Nanobody mutations against a STAS/SEC14 domain-containing protein from Calditrichota bacterium

Target sequence: MPLSFKINQKSNYIYCRYIGKINDEELFNSWKAFYESDAWVPGMNELSDLTEGDASEITAEGIKHIARYARSIHEKHNIHFVKIALVAPETLNYGLSRMYAGLTSGSAENVRVFKSKFEADAWLRGIIEE

Starting nanobody, numbered sequentially rather than by an antibody scheme: QVQLQESGGGLVQPGGSLRLSCAASGRTISNYDMSWFRQAPGKEREFVAVAERSGGSTFYADSVQGRFTVSRDDAKNTVYLQMNSLKPEDTAVYYCAIERYTRGGFYYAYWGQGTQVTVSA

Structure prediction before any mutation:
């Protein structure tokens, strides 16, 4: 199971944990299945934790594909602002996360990349603003 | 207030070259990574290249590796993108951006207005 999803009830954000190897199809299908599930409440912020993930099989096309899908789902639900924290301490995962942040800049997704889950959580909770 | 201004775009034949410049004002760029992105009509904005702060590395998208070179002149507060062996698929508006690192994470803090590059026979 390369992606697992929980709701952080206290801070009301989606926590997605990446575990092991993941490719473009698994990335897209896992998020699509989550957004189609009853667990997703439109407008929730997101923390994607890639600490234990191996994104070596994710391509630029895969990143574009998920970004297009996310934009369409946000437009469908009139979501104009959502915080997206990507936790990626390893070099490859960090680089891919930076690509996603640049790709989505100016959209409803306000993406920031972190090396620490603690700082990501603090940002999503409004404790760190800058 | 930080501002970024791209220049050097234009019309060029396939196989030709262009050099883009991105001049920054309101902040010195020496301690910031500087990125280039591009957006073709009807397509998503995509990463092109990054020049890490002074003394750092450069990185390129696969589609431009070996053809494009990013460089910086911190004394002039400017970053450059040398584009060689241009192809029709390189046609896009090119943007530069300042990357920011804070306790609140990494993000693209400032973007330029863009410069048009058109590669056509």
């Amino acid at each position: 199971m390369p992606l697992s999803f929980k709701i952080n009830q206290k801070s009301n954000y989606i926590y997605c944990r990446y575990i092991g190897k993941i490719n473009d199809e698994e990335l897209f299908n896992s998020w699509k299945a989550f957004y189609e599930s009853d667990a997703w409440v439109p407008g929730m912020n997101e923390l994607s934790d890639l600490t234990e993930g191996d994104a070596s099989e994710i391509t630029a096309e895969g990143i574009k594909h998920i970004a297009r899908y996310a934009r369409s789902i946000h437009e469908k639900h009139n979501i104009h602002f959502v915080k997206i924290a990507l936790v990626a301490p390893e070099t490859l995962n960090y680089g891919l996360s930076r690509m996603y942040a640049g790709l989505t800049s100016g959209s409803a997704e306000n993406v920031r990349v972190f090396k620490s889950k603690f700082e990501a959580d603090a940002w999503l909770r409004g404790i760190i603003e800058e | 207030q930080v501002q970024l201004q791209e220049s050097g775009g234009g019309l060029v034949q396939p196989g030709g070259s262009l050099r883009l410049s991105c001049a920054a004002s309101g902040r010195t760029i020496s301690n910031y990574d500087m990125s280039w992105f591009r957006q073709a009509p009807g397509k998503e904005r995509e990463f092109v290249a990054v020049a890490e702060r002074s003394g750092g590395s450069t990185f390129y998208a696969d589609s431009v590796q070996g053809r494009f070179t990013v460089s910086r002149d911190d004394a002039k507060n400017t970053v450059y993108l040398q584009m060689n062996s241009l192809k029709p698929e390189d046609t896009a508006v090119y943007y530069c951006a300042i990357e920011r690192y804070t306790r609140g994470g990494f993000y693209y803090a400032y973007w330029g207005q863009g410069t048009q590059v058109t590669v056509s026979a």

Every structure and binding outcome here is a computed prediction, and none has been measured.

Round 1. On this prediction, T102E, R103G, F106M and Y108L, all in CDR3, would make binding much stronger than in the starting design. Thr102 packs against target Glu130 and hydrogen-bonds to its backbone, whereas Glu102 forms a salt bridge with target Arg112. Gly103 gives up the arginine's packing on target Ile128 and only grazes the surface. Met106 preserves the phenylalanine's packing on target Arg98 and Val113 and its backbone hydrogen bond with Val113. Leu108 still meets target Ala101, but lacks the tyrosine's contact with Gly102 and its hydrogen bond to the Arg98 backbone.

Elsewhere, binder Phe47 and Glu99 gain packing on target Arg98, and binder Phe59 on target Thr91. Binder Arg100 loses its salt bridge to target Glu130, and binder Gly104 its backbone hydrogen bonds to Arg112 and Glu130. The gain may come from trading contacts with the target's tail for a closer fit around Arg98, though no single mutation can be credited. This variant becomes the template.

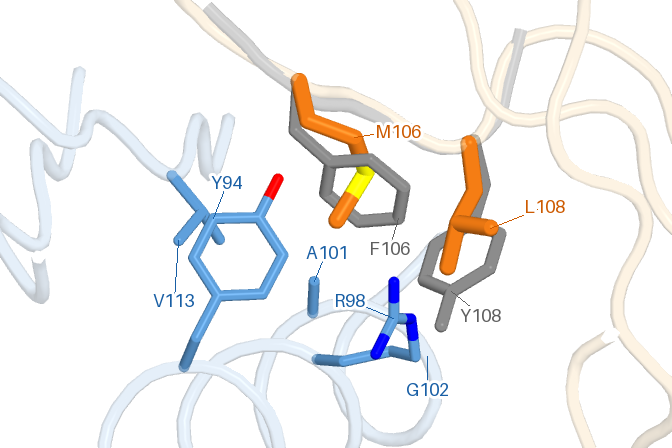
F106M and Y108L near target Arg98, Ala101, Gly102 and Val113, with old side chains in gray, new ones in orange and target residues in blue. Throughout, dashed lines are the polar contacts of just the one model drawn; a bond that most other predictions lack is treated as absent in the text.

Round 2. When V50T, F59Y, E99L and Y107V go into the template, predicted affinity falls sharply. The variant has no reliable docked structure, so any explanation rests on the template's contacts. There, Val50 in CDR2 and Glu99 in CDR3 both lie against target Arg98, with Glu99 also pairing with its charge. Leucine cannot make that salt bridge. The CDR2 mutations add hydroxyls at packing sites, including Phe59 against target Thr91, and valine offers target Arg112 far less surface than Tyr107 does. The template is unchanged.

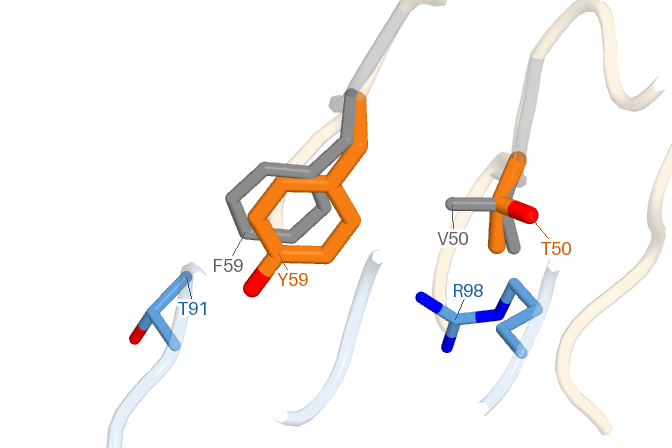
F59Y and V50T laid onto the template's pose, near target Thr91 and Arg98.

Round 3. For binding to the target, G103D, G105Y and M106Q are predicted to be very harmful. The model cannot place this variant with confidence. In the template, CDR3 Gly103 skims target Phe114, Glu119 and Ile128, so an aspartate could be repelled by Glu119. Gly105 lies beside target Val113 and Phe114, where a tyrosine may not fit. Glutamine resembles Met106 in length but brings a polar amide to the packing against Val113. None of these is kept.

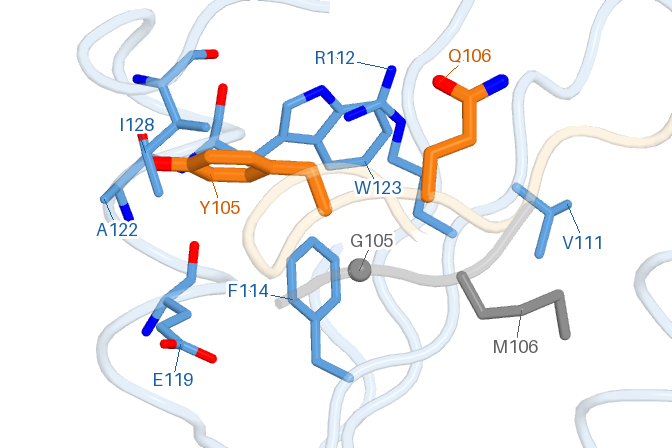
M106Q and G105Y superimposed on the template's pose, with target Val111, Arg112, Phe114 and Ile128 among the residues drawn.

Round 4. In silico, the affinity of the Y101F, G105F, M106I and L108R variant declines steeply relative to the template. No dependable pose emerges. Phe101 lacks the hydroxyl with which Tyr101 can hydrogen-bond to target Tyr94. Position 105 again receives a large ring, and isoleucine adds a branch next to the backbone that pairs with target Val113. Arg108 would replace a nonpolar contact on target Ala101 with a positive charge near Arg98. Any of these could be responsible, and the template stays.

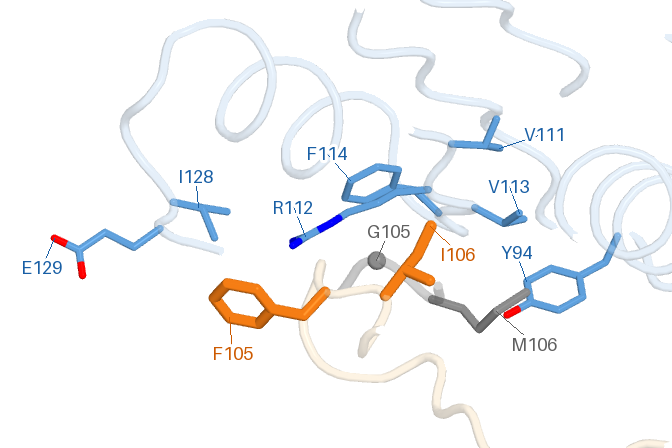
M106I and G105F laid onto the template's pose, near target Tyr94, Arg112, Val113 and Phe114.

Round 5. On this prediction, F59Q, G104Y and M106V would make binding much weaker. The complex is too uncertain to show new contacts. Gln59 removes the CDR2 ring that rests on target Thr91. Gly104 passes lightly over target Val113, Phe114, Lys115 and Glu119, and a tyrosine could force this stretch of CDR3 away. Valine is probably too short to reach across both target Arg98 and Val113 as Met106 does. The mutations are dropped.

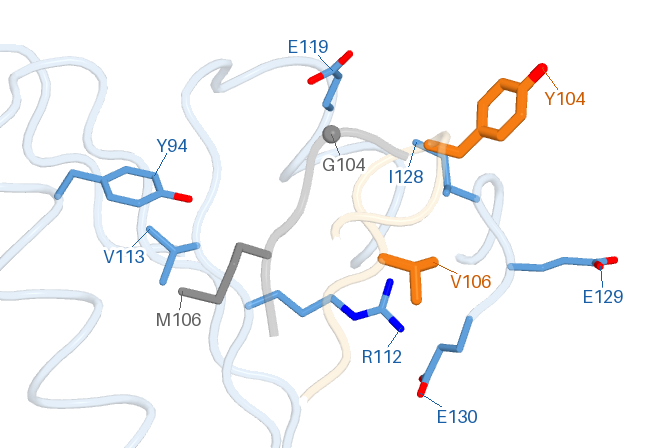
M106V and G104Y overlaid on the template's pose, near target Tyr94, Arg112, Val113 and Glu119.

Round 6. With V50Q, Y101V, G105D and L108D in the binder, expected affinity drops a long way. The variant finds no convincing binding mode. Gln50 is longer and more polar than the valine against target Arg98, and Val101 cannot hydrogen-bond to target Tyr94. The aspartates land beside target Val113 and Phe114 at position 105 and against Ala101 at position 108. Target arginines are nearby, but covering these nonpolar residues with carboxylates would probably cost too much in lost hydration. The template stands.

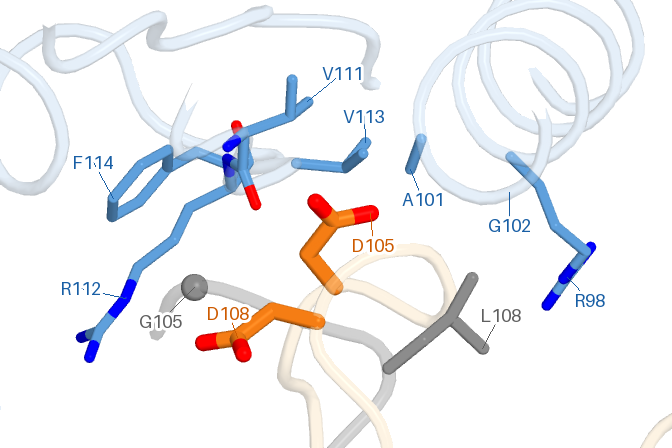
L108D and G105D laid onto the template's pose, near target Arg98, Ala101, Arg112 and Phe114.

Round 7. For modelled binding, the combination of V50L, G105R, Y107G and L108E is highly detrimental. Again the placement is unreliable. Leu50 stays hydrophobic but may be too large for valine's spot against target Arg98. Arg105 would bring bulk and like charge toward target Arg112, just as Gly107 removes the ring that packs on that arginine. Glu108 offers a charge where target Ala101 has only a methyl group. Nothing carries forward.

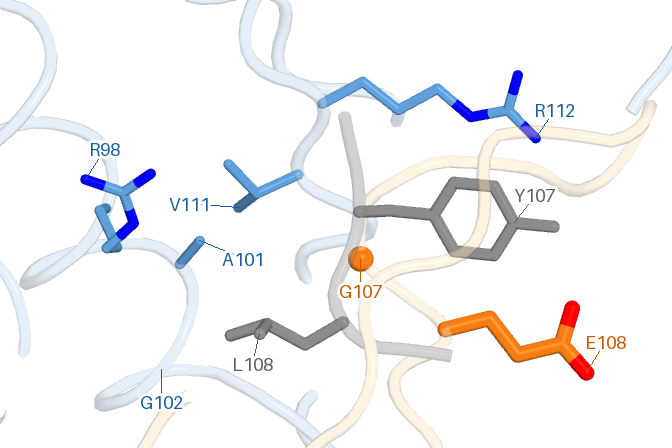
Y107G and L108E superimposed on the template's pose, near target Arg98, Ala101, Gly102 and Arg112.

Round 8. The computed affinity of the E99K, G103L and G105L variant ends up far below the template's. There is no trustworthy structure to inspect. Lys99 reverses the charge facing target Arg98, which would turn a salt bridge into repulsion. The leucines replace CDR3 glycines that run close to target Phe114. Hydrophobic side chains might seem to suit that neighbor, but the loop may need glycine's small size or backbone freedom. The template is retained.

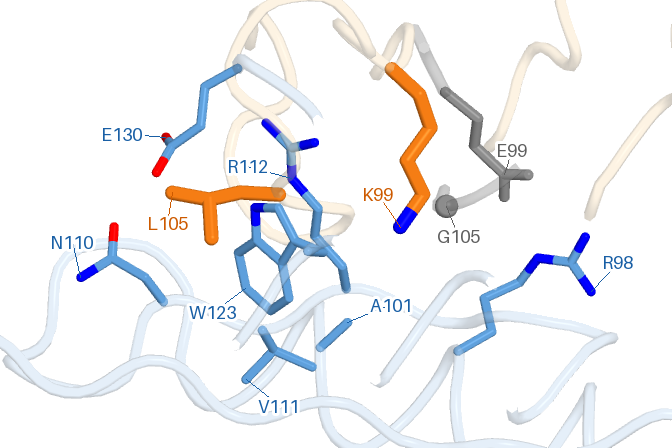
E99K and G105L laid onto the template's pose, with target Arg98, Val111 and Arg112 among the residues drawn.

Round 9. On this prediction, D33N, E102R and L108Y would make binding stronger. In CDR1, Asn33 only brushes target Arg98, as the aspartate does in the template. Arg102 gives up the salt bridge to target Arg112 and sits loosely near Arg112, Glu129 and Glu130, so that bridge appears dispensable. Tyr108 covers target Gly102 as well as Ala101, extending the leucine's contact. Binder Glu52 gains a salt bridge with target Arg98, while binder Glu99 keeps its own bridge but loses its packing there.

A flat ring suits the shallow helix surface that alanine and glycine leave, which may explain part of the gain, although the mutations are not tested separately. All three pass into the new template.

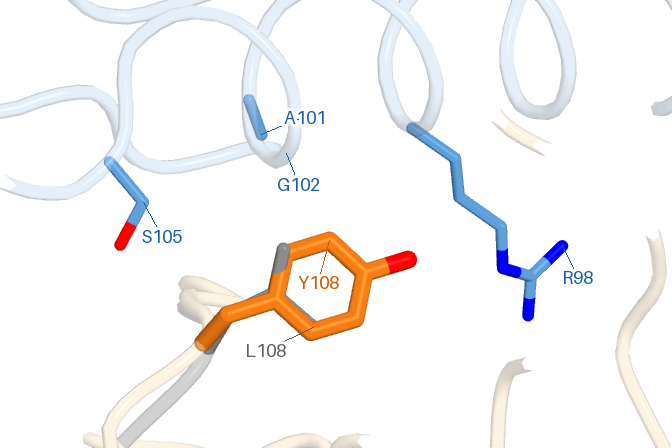
L108Y beside target Arg98, Ala101, Gly102 and Ser105.

Round 10. Putting V50S, G103F and Y108N into the binder greatly lowers predicted affinity. The variant's position on the target is uncertain. Ser50 shrinks the nonpolar contact with target Arg98, and Asn108 replaces the ring over target Ala101 and Gly102 with a small polar group. Phe103 adds bulk where glycine only skirts target Phe114 and Glu119. Lost packing and a crowded loop are both plausible causes. The round 9 template remains.

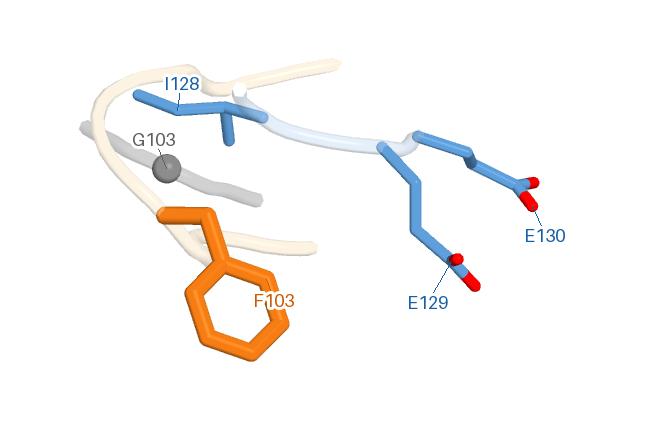
G103F near target Ile128, Glu129 and Glu130.

Round 11. For binding to the target, N33W, E99W and Y107D are computed to be severely damaging. No credible complex is predicted. Both tryptophans would sit near target Arg98. Their rings can in principle stack on an arginine, but they may crowd this site, and Trp99 removes the glutamate's salt bridge. Asp107 could attract target Arg112, yet it surrenders the tyrosine's broad packing surface. The set is discarded.

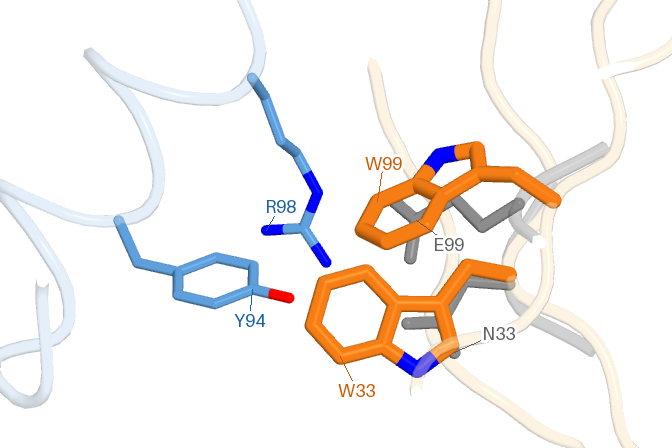
E99W and N33W overlaid on the template's pose, near target Tyr94 and Arg98.

Round 12. In silico, the affinity of the R100E, Y108F and A109G variant improves over the template. Phe108 keeps the tyrosine's contacts with target Ala101 and Gly102 and also packs on Arg98, perhaps settling closer without the hydroxyl. Positions 100 and 109 have no consistent target contact before or after, so any contribution is probably indirect, through the shape or charge of CDR3. Binder Glu52 loses its salt bridge to target Arg98, which suggests that this pairing is optional. Phe108 provides the visible gain in contact, but its effect is not isolated. This variant takes over as the template.

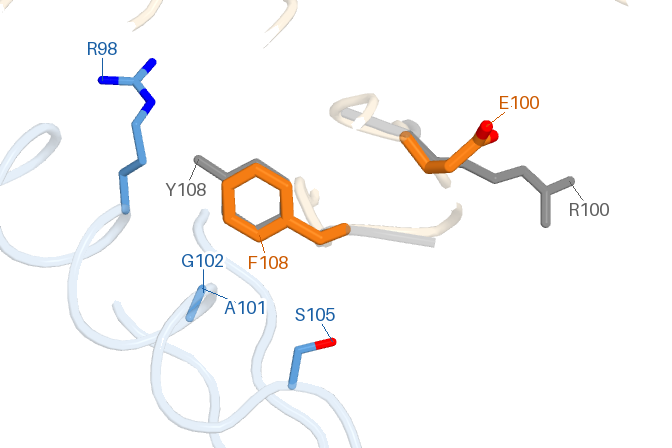
Y108F and R100E, with target Arg98, Ala101, Gly102 and Ser105.

Round 13. On this prediction, R102K, G105D and M106F would weaken binding greatly. The model gives no firm pose. In the current template Arg102 forms a salt bridge with target Glu130, which lysine could in principle preserve. Phenylalanine at 106 packs on target Arg98 and Val113 in the starting design, so it can fit in at least one context. Suspicion therefore leans toward Asp105, which puts a charged side chain close to target Val113 and Phe114. The template does not change.

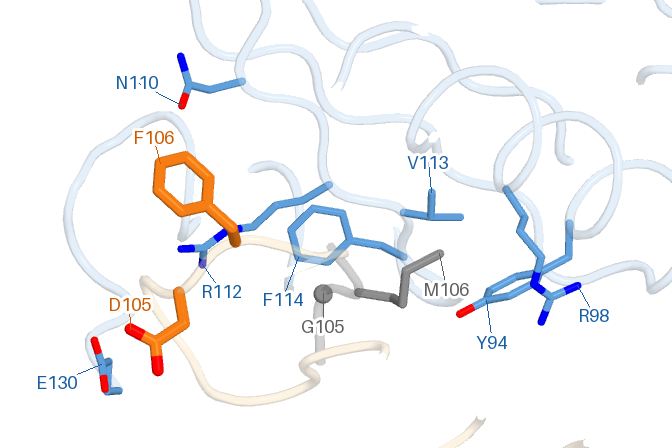
M106F and G105D laid onto the template's pose, near target Arg98, Arg112, Val113 and Phe114.

Round 14. When G105A, Y107R and F108Y enter the binder, modelled affinity falls substantially. Here the new contacts can be examined. Ala105 packs on target Arg112 and Phe114, which glycine only grazes. Tyr108 keeps the phenylalanine's contacts with target Arg98, Ala101 and Gly102, and binder Glu52 regains its bridge to Arg98. Arg107, however, replaces the tyrosine's packing on target Arg112 with a positive charge close to it. That repulsion is the likeliest cause, though the alanine may also strain the loop. Added contacts do not rescue the variant, and it is set aside.

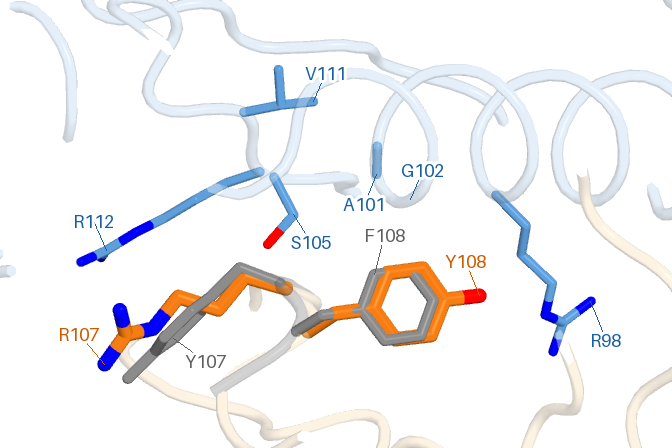
F108Y and Y107R near target Arg98, Ala101, Gly102 and Arg112.

Round 15. For predicted binding, G103R, G105V and Y107V are strongly unfavorable. The variant cannot be docked with confidence. Arg103 restores the starting residue, which packs on target Ile128 in that design, but it now accompanies a branched valine at 105, beside target Arg112, Val113 and Phe114. Val107 also removes the ring from Arg112. Crowding and lost packing may combine, and the template is kept.

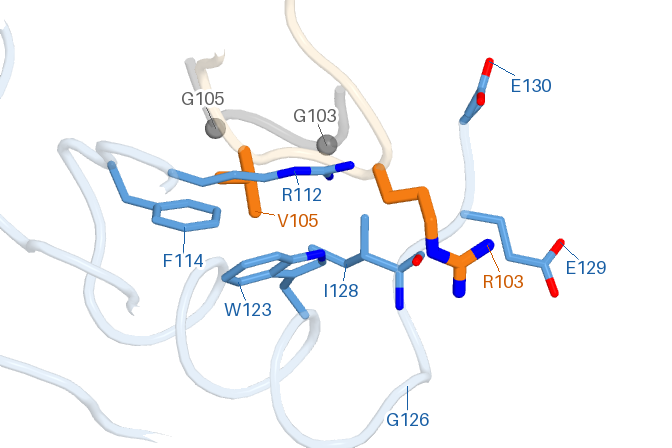
G105V and G103R superimposed on the template's pose, near target Arg112, Phe114, Ile128 and Glu130.

The best design overall is the round 12 variant, which carries D33N, R100E, T102R, R103G, F106M, Y108F and A109G. It is predicted to bind far better than the starting nanobody, with a confidently modelled interface.

Final sequence: QVQLQESGGGLVQPGGSLRLSCAASGRTISNYNMSWFRQAPGKEREFVAVAERSGGSTFYADSVQGRFTVSRDDAKNTVYLQMNSLKPEDTAVYYCAIEEYRGGGMYFGYWGQGTQVTVSA

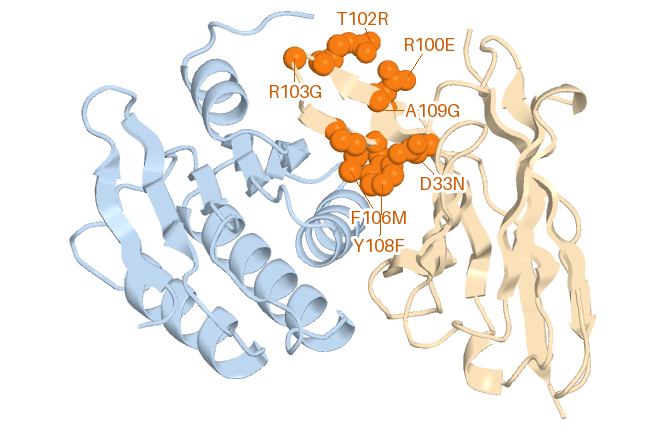
The whole final complex, with the target in pale blue, the binder in pale orange and side chains that differ from the start as orange spheres.

The predictions favor a binder that surrounds target Arg98 with nonpolar side chains, here Phe47, Val50, Met106 and Phe108, and answers its charge with Glu99. They favor a flat, nonpolar ring at 108 over target Ala101 and Gly102, a tyrosine at 107 against target Arg112, and an unbranched hydrophobic residue at 106 whose backbone pairs with target Val113. Around this core, binder Phe59 rests on target Thr91 and Arg102 pairs with target Glu130, although the partner of position 102 varies between designs.

The framework, never mutated here, also carries much of the modelled interface. Its Phe37, Phe47 and Trp111 cover target Met99, Gly102 and Ser105, while Trp111 and Arg45 hydrogen-bond to Ser105. Binder Glu44 and Glu46 form salt bridges with target Arg68 and Lys64, respectively.

The predictions favor leaving glycines at 103 to 105, where CDR3 runs close to target Phe114. They disfavor losing the acid at 99 or the ring at 107, placing charged or small polar residues at 108, replacing Val50, and setting positive charges directly against target Arg98 or Arg112. Because every mutation comes in a group, these preferences are inferences from combinations, best supported where a pattern recurs, as at positions 99, 105, 107 and 108.